The target was a gamma-glutamyl-gamma-aminobutyrate hydrolase family protein from Bacillota.

Target sequence: MKVIGTISRYYHGPLYKSAFVKEKTVQLFKDSDIMLISLPITKNDFLIDDILLTLDGLYISGDEEVNPFLFSENPIDNRPEFNIVQDKVELLYIERALKYNIPILATGRGLHLLNIYFGGNLFRSLEQELDKKVYHKGESEKTYHFVTLKNRSLLKDLFKIPRLVVPSNHKQGIKELGEKMRVTAWSYDGIVEAVEPLDENFNYLGLQFNLEDFDEAEGMKILKQFFNEEGKDD

Starting binder sequence: RKSFLEKVLELAEEARREEGEEVEAEREGDTLAIDINFSDNSKLPVTIYNGDGIILISIIKMSSNSEKAEKFLEELLRMR

Structure prediction before any mutation:
Amino acid sequence: MKVIGTISRYYHGPLYKSAFVKEKTVQLFKDSDIMLISLPITKNDFLIDDILLTLDGLYISGDEEVNPFLFSENPIDNRPEFNIVQDKVELLYIERALKYNIPILATGRGLHLLNIYFGGNLFRSLEQELDKKVYHKGESEKTYHFVTLKNRSLLKDLFKIPRLVVPSNHKQGIKELGEKMRVTAWSYDGIVEAVEPLDENFNYLGLQFNLEDFDEAEGMKILKQFFNEEGKDD
Amino acid sequence: RKSFLEKVLELAEEARREEGEEVEAEREGDTLAIDINFSDNSKLPVTIYNGDGIILISIIKMSSNSEKAEKFLEELLRMR
């Protein structure tokens, strides 16, 4: 049985603060034969290291925007709702997991943080900064669009088709790619939709779409393909 | 035949028998809450949910640099 960690979501409400796991993230792991562990919101490196060394992998997902200060930019609109605590904690877990060669599946905001860790940056808003040819976010819910799959990529090997329809619910996207990352999928407007490492010392998969957002079994298939090096029953 | 939560509860009971260990365990349905104060003064509060094809372990905090807390966590996560 694989043990996969996800970082608790930090909520700063008007009356109290809390930490939780999103229901859709828990449901992604239903009937997977994977033990999901919700990891603490902490900046204590020793604690993070102790926990990570017990894991078989790390799953970081979400739709929440990343604070542009992390890539030396100002917010692009006047209603910023950034979770600075979440950003710093998740980035620290990424850093430590990469140090210990813990497999990382980073989706949505997780991809954005991974790209930033490797020295890249983001469009703060695809809608405001690009000529729109593809809708990456619906008005009140997710939308769908094609991505082109690169040969010799995890997604191409799994689905065996040249293009895949993926759910999409993001305002930001990769502008400049981080060091030693390779693009393995992209949208018709050229937005990066998947990355894999060029550096063999790293073990990650980065996706712009969250696995929780697939309507059928695609999310589970990707999850199992990435975390299953020797088989699930080892 | 023991369920996952029953195995976890036994692990908590084993820890309770050790000198200087304080363990509180409370089960309600598919949820087991465990609050441990180890003899080295470290803490490991954990909640385990096992139901509907889901195994979810939640750790809000854990003392760092504690061999006892790390060992208990390893036993919990490798329980199969």

All structures here were modeled, and all binding outcomes were predicted from those models rather than measured.

## Design 1

Editing the binder with Met62→Tyr + Leu77→Met gave a far poorer predicted binder than the start. Met62, in a loop, had rested against target Leu47, and Leu77, in helix 2, against target Val3 and Ile37. The variant could not be placed reliably on the target, so neither edit could be singled out. The starting sequence remained the working design.

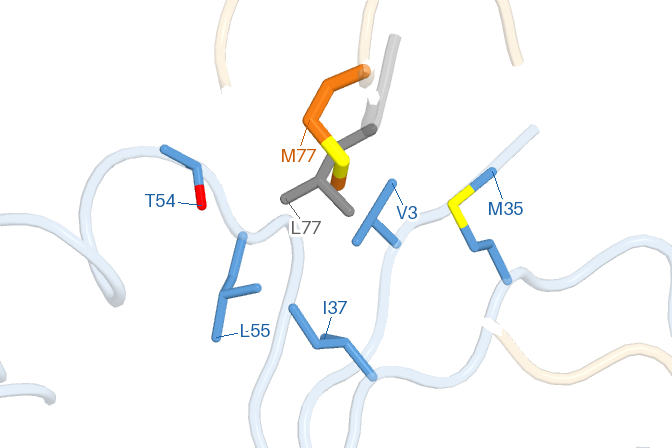
Leu77→Met near target Val3, Met35 and Ile37, with the variant laid onto the earlier pose (old side chain gray, new one orange, target residues blue). Dashes in these pictures mark polar contacts in a single prediction; some don't hold up in repeat predictions, and the text doesn't count them.

## Design 2

Ile55→Leu + Asn65→Phe was strongly disfavored by the calculation. In binder strand 4, Leu55 kept the packing against target Met1 and Met35 and the backbone hydrogen bond to target Leu36. In the following loop, Phe65 lay against target Leu47 and Asp50, but the hydrogen bond from the residue's backbone to Asp50 was gone. That loss may have mattered, as may giving up isoleucine's preference for strands.

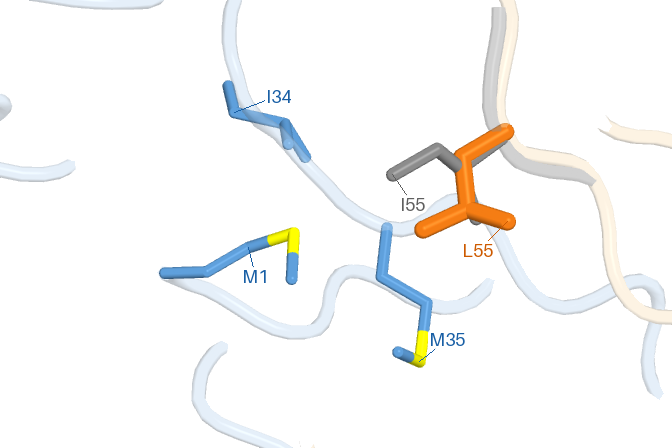
Ile55→Leu beside target Met1, Ile34 and Met35.

## Design 3

With Asp52→Ala + Arg80→Trp, the design was a much poorer predicted binder. Binder loop residue 52 only grazed target Lys30 and Asp31, before and after. At the binder's C-terminus, tryptophan kept arginine's contact with target Met1 and also reached target Met35. The contacts did not explain the decline.

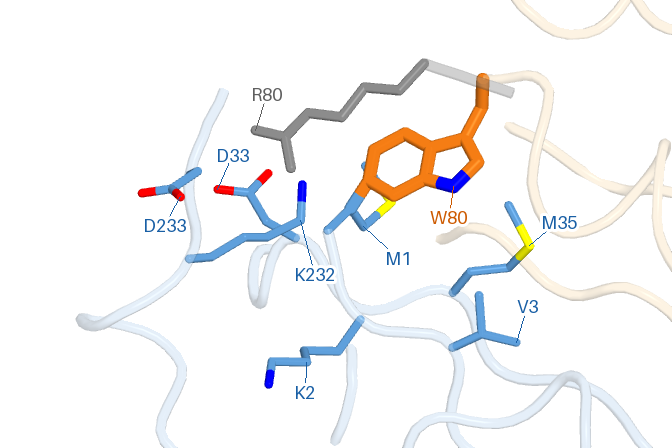
Arg80→Trp with target Met1, Val3, Asp33 and Met35.

## Design 4

The calculation heavily disfavored Ile57→Ala + Ile60→Phe. Binder Ile57 had been central to strand 4, making backbone hydrogen bonds with target Leu36 and Ser38 while its side chain covered target Met35 and Ile37. Binder Ile60, in the next loop, had merely brushed target Pro40. No dependable pose emerged. Removing most of the side chain at 57 was the likelier cause, though it was not tested alone.

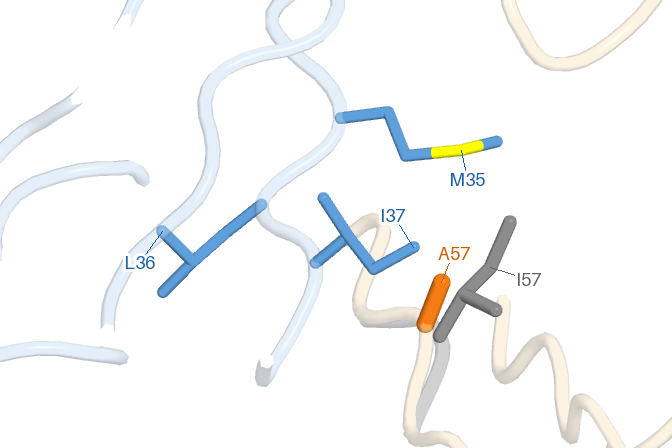
Ile57→Ala opposite target Met35, Leu36 and Ile37.

## Design 5

Gly53→Lys, on its own, made a far poorer predicted binder. Gly53 sat in the loop leading into binder strand 4 and shared a backbone hydrogen bond with target Asp31. Lysine might have paired with that acid, but the model found no convincing placement for the binder. The loop probably needed a backbone shape that glycine adopts easily, or had little room for a side chain.

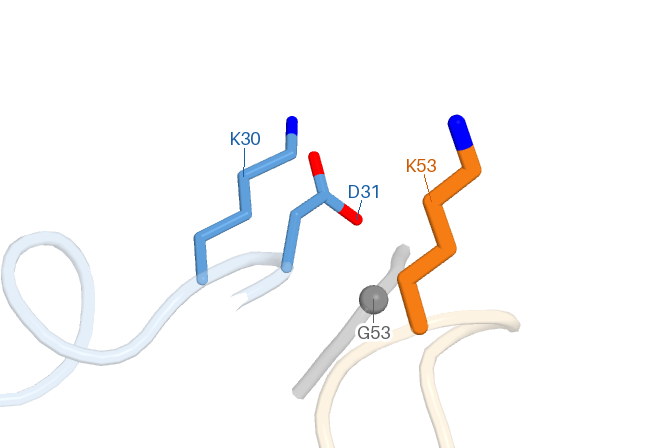
Gly53→Lys near target Lys30 and Asp31, with the variant laid onto the earlier pose.

## Design 6

Gly53→Ser + Leu77→Asp was also sharply disfavored by the calculation. The binding pose was again uncertain. Even a small side chain could have disturbed the binder loop that bonded to target Asp31. Aspartate, meanwhile, put a charge where leucine had met the hydrophobic target residues Val3 and Ile37. Either change could have been enough.

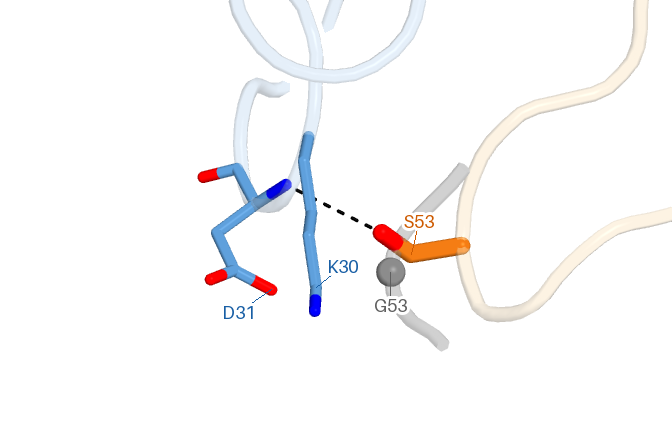
Gly53→Ser beside target Lys30 and Asp31.

## Design 7

A much poorer predicted binder came from Asn65→His + Arg80→Phe. Binder Asn65 had bonded through its backbone to target Asp50, and binder Arg80 had touched target Met1. The variant had no trustworthy pose in which to check those contacts. Rings at these positions had also appeared in designs 2 and 3, always alongside another edit, so the responsibility remained unclear.

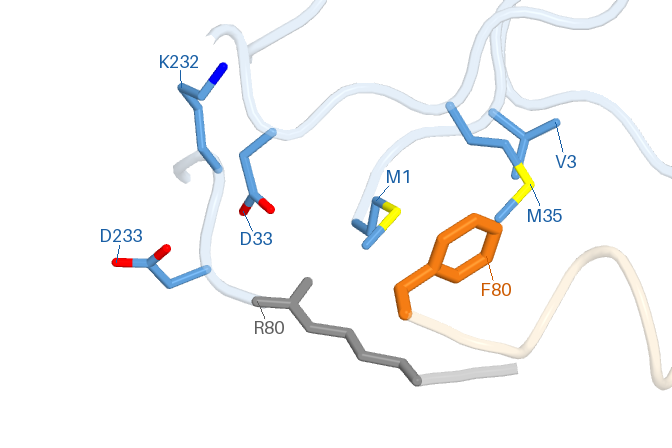
Arg80→Phe near target Met1, Val3 and Met35, with the variant laid onto the earlier pose.

## Design 8

Ile55→Ala + Leu56→Ala was disfavored by a wide margin in the calculation. These neighbors pointed to opposite faces of binder strand 4, with Ile55 against target Met1 and Met35, and Leu56 against target Leu36. Alanine can still make backbone hydrogen bonds, yet the binder no longer docked with confidence. This suggested that strand pairing needed support from sizable hydrophobic side chains.

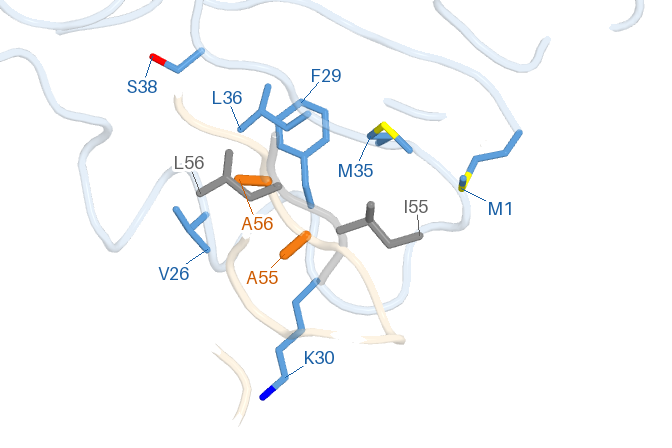
Ile55→Ala + Leu56→Ala among target Met1, Val26, Met35 and Leu36.

## Design 9

Glu67→Lys + Glu70→Phe produced a better predicted binder. Both edits lay in binder helix 2. Glu70 had pressed against target Asp50, bringing like charges together, and Phe70 kept the contact without the charge. Residue 67 had no persistent target contact in either form, though lysine also made the binder less negative near this acidic spot. Relief of repulsion was a plausible explanation, but the edits were not separated. Both were carried into the working design.

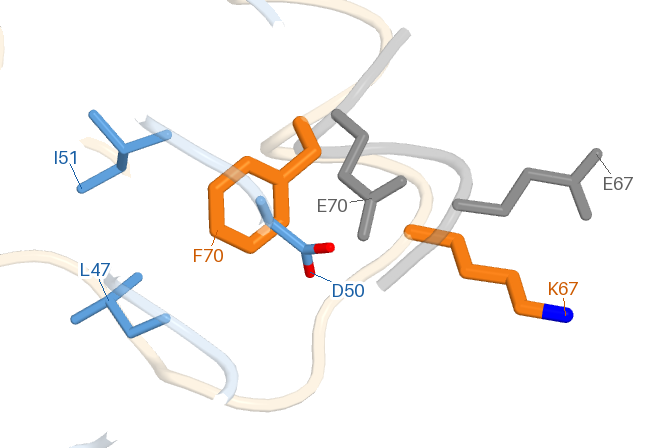
Glu67→Lys + Glu70→Phe with target Leu47, Asp50 and Ile51.

## Design 10

Against the new working design, Gly53→Phe + Ile57→Phe was a far poorer predicted binder. The edits placed bulky rings at the binder's loop contact with target Asp31 and at its strand contact with target Met35 and Ile37. As with the earlier replacements of Gly53, no reliable pose was found, so this design said little about position 57 itself.

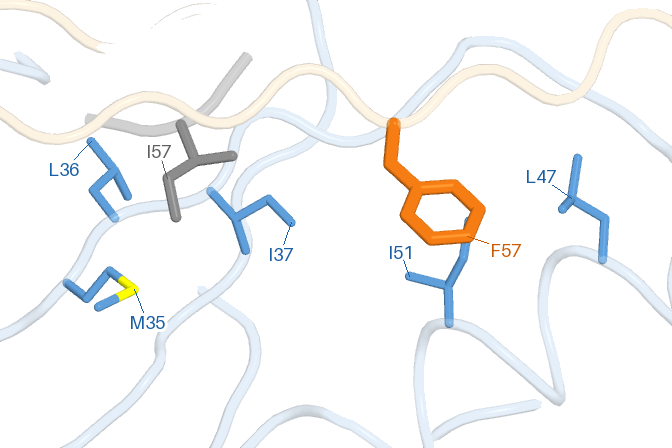
Ile57→Phe near target Met35, Ile37 and Ile51, with the variant laid onto the earlier pose.

## Design 11

The calculation disfavored Phe70→Gly. Glycine lost the packing against target Asp50, and binder Leu77 slipped off target Val3. New contacts formed from binder Ile59, Leu73 and Glu74 to target Pro40, Ile51 and Thr54, respectively, but did not make up the difference. Being uncharged was apparently not enough at position 70. A side chain probably helped seat helix 2, and glycine also tends to destabilize helices.

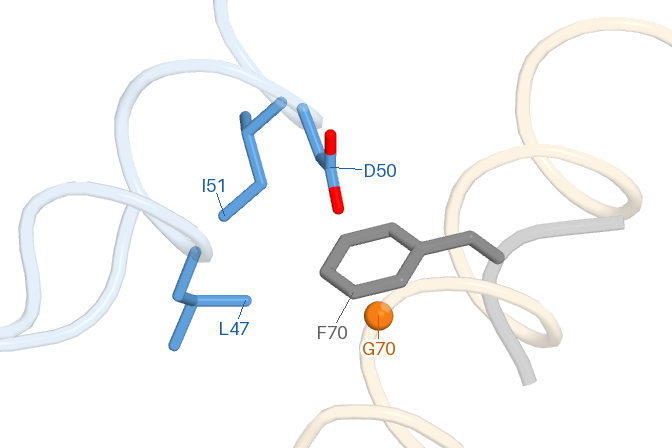
Phe70→Gly opposite target Leu47, Asp50 and Ile51.

## Design 12

Val8→Ser was favored by the calculation and joined the working design. This residue in binder helix 1 made no lasting contact with the target as either valine or serine. The contacts therefore offered no explanation, and any effect through the binder's own fold was conjecture.

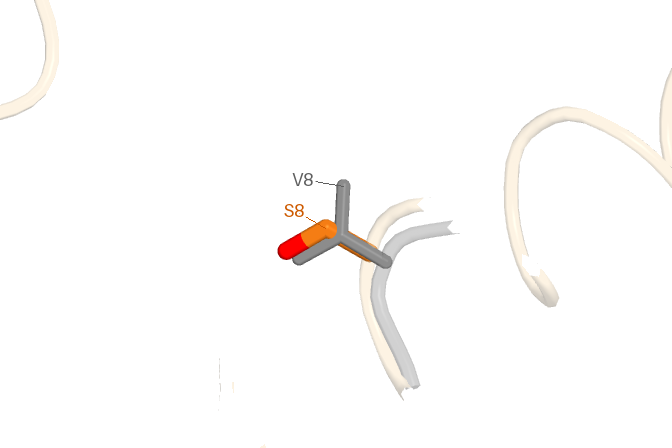
Val8→Ser, with no target residue close enough to be drawn.

## Design 13

With Glu22→Asp + Phe70→Met, the design became a better predicted binder. Residue 22, in binder strand 1, stayed clear of the target. Phe70 had by now been touching both target Asp50 and Thr54, whereas Met70 touched only Asp50. Methionine is flexible, uncharged and well suited to helices, so it may have fitted more comfortably, but a contribution from Asp22 could not be excluded. The working design took on both edits.

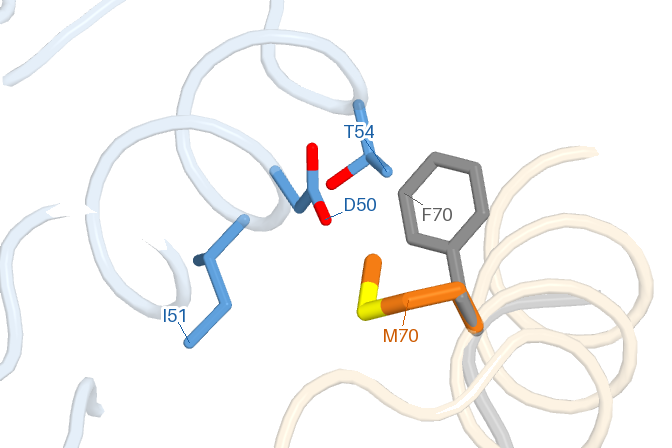
Phe70→Met beside target Asp50, Ile51 and Thr54.

## Design 14

Leu56→Met + Leu77→Met yielded a poorer predicted binder. Binder Met56 kept leucine's contacts with target Val26 and Leu36 and extended to target Val21. Binder Met77 held on to target Ile37 but traded target Val3 for Met35 and Thr54. Reaching more residues did not help, perhaps because branched leucine fitted one or both sites more snugly. The pose survived here, hinting that Tyr62 had contributed to its loss in design 1, albeit in a different background.

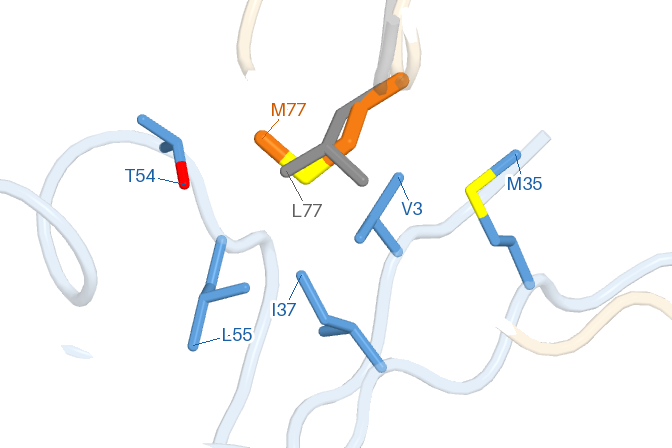
Leu77→Met among target Val3, Met35, Ile37 and Thr54.

## Design 15

Met62→Arg was disfavored by the calculation. In the working design, this binder loop residue lay on target Leu47 and Ile51, whereas arginine found no stable contact. Elsewhere, binder Arg78 gained a contact with target Val3 and binder Leu56 lost one with target Val26. The hydrophobic patch on the target helix seemed to suit a flexible nonpolar side chain better than a charged one, despite the nearby target Asp50.

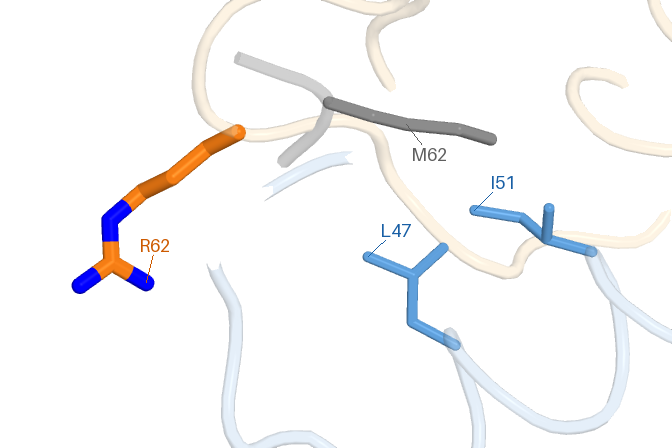
Met62→Arg near target Leu47 and Ile51.

## Design 16

Met70→Gly + Glu74→Ala gave a much poorer predicted binder. Binder Gly70 only skimmed target Leu47 and Asp50. Ala74 came into faint contact with target Asp50 and Thr54, where glutamate had made no regular contact.

Binder helix 2 appeared to resettle. Its Leu73 met target Ile51, its Leu77 moved from target Val3 to Thr54, and nearby Met62 reached target Pro40. Binder Arg78 lost both its hydrogen bond to the backbone of target Thr54 and its salt bridge with target Asp56. As in design 11, shrinking the helix face probably exchanged useful contacts for less useful ones.

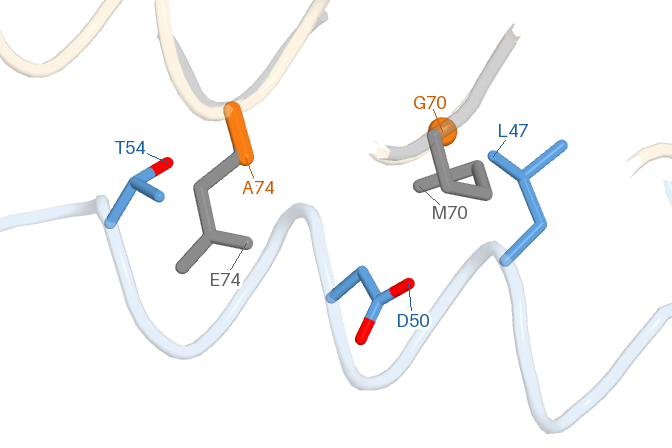
Met70→Gly + Glu74→Ala near target Leu47, Asp50 and Thr54, with the old binder laid onto the new pose.

## Design 17

The calculation strongly disfavored Ile57→Phe as a single edit. Phenylalanine kept the packing on target Met35 and Ile37 and the backbone bonds to target Leu36 and Ser38, although binder Leu56 lost touch with target Val26. The nearly unchanged contacts did not account for so large a drop. The ring may have fitted poorly in a space suited to compact, β-branched isoleucine.

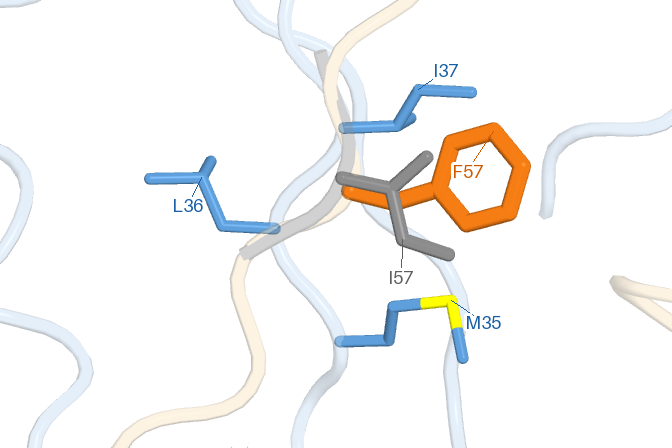
Ile57→Phe opposite target Met35, Leu36 and Ile37.

## Design 18

Ile60→Phe was neither favored nor disfavored by the calculation, and the working design kept isoleucine. In this binder loop, Ile60 had touched target Ala19, while the ring also reached target Ser8 and Phe20. The site evidently had room for bulk without rewarding it. That tolerance pointed to Ile57→Ala as the likelier problem in design 4.

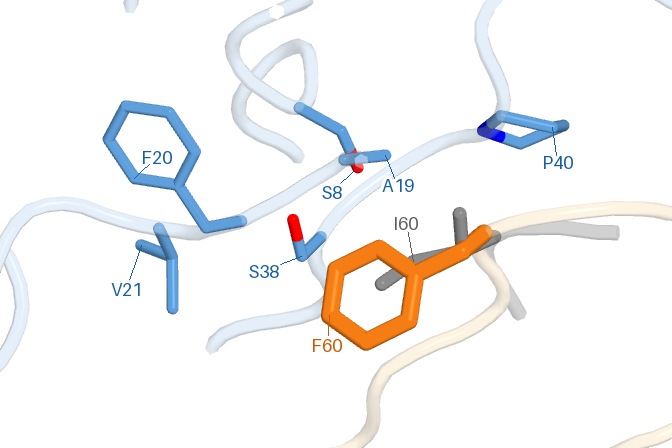
Ile60→Phe with target Ser8, Ala19 and Phe20.

## The final design

Design 13 was the best overall, a far better predicted binder than the start, with a confidently modeled interface. It differed from the start by Val8→Ser + Glu22→Asp + Glu67→Lys + Glu70→Met.

Final binder sequence: RKSFLEKSLELAEEARREEGEDVEAEREGDTLAIDINFSDNSKLPVTIYNGDGIILISIIKMSSNSKKAMKFLEELLRMR

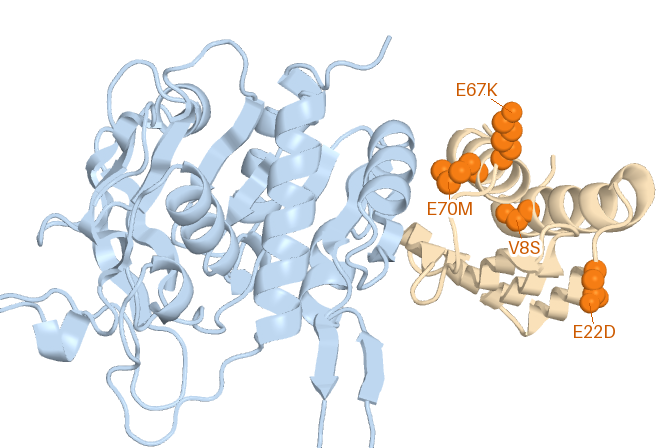
The whole final complex, with the target pale blue, the binder pale orange and the side chains that differ from the start as orange spheres.

## What the predictions favored

The core of the modeled interface was binder strand 4 and the adjoining Ile59, paired through backbone hydrogen bonds with target Leu36 and Ser38. The predictions favored branched aliphatic side chains along it: Ile55 on target Met1 and Met35, Leu56 on target Val26 and Leu36, and Ile57 on target Met35 and Ile37. They favored keeping binder Gly53 at the entrance to the strand, bonded to target Asp31.

Along the target helix, they favored nonpolar binder Met62 over Leu47 and Ile51, and an uncharged, substantial side chain at binder position 70 facing Asp50, with methionine in the best design. Binder Asn65 hydrogen-bonded to target Phe46 and Asp50, binder Leu77 covered target Val3 and Ile37, and binder Arg78 paired with target Asp56. These looked worth preserving, though none was edited alone.

The clearest things to avoid were replacing binder Gly53, a ring at 57, arginine at 62 and glycine at 70. Paired edits also argued against alanines in strand 4, rings at 65 or 80, and an acid facing target Asp50. Extra contacts alone, as at binder position 60, did not improve predicted binding.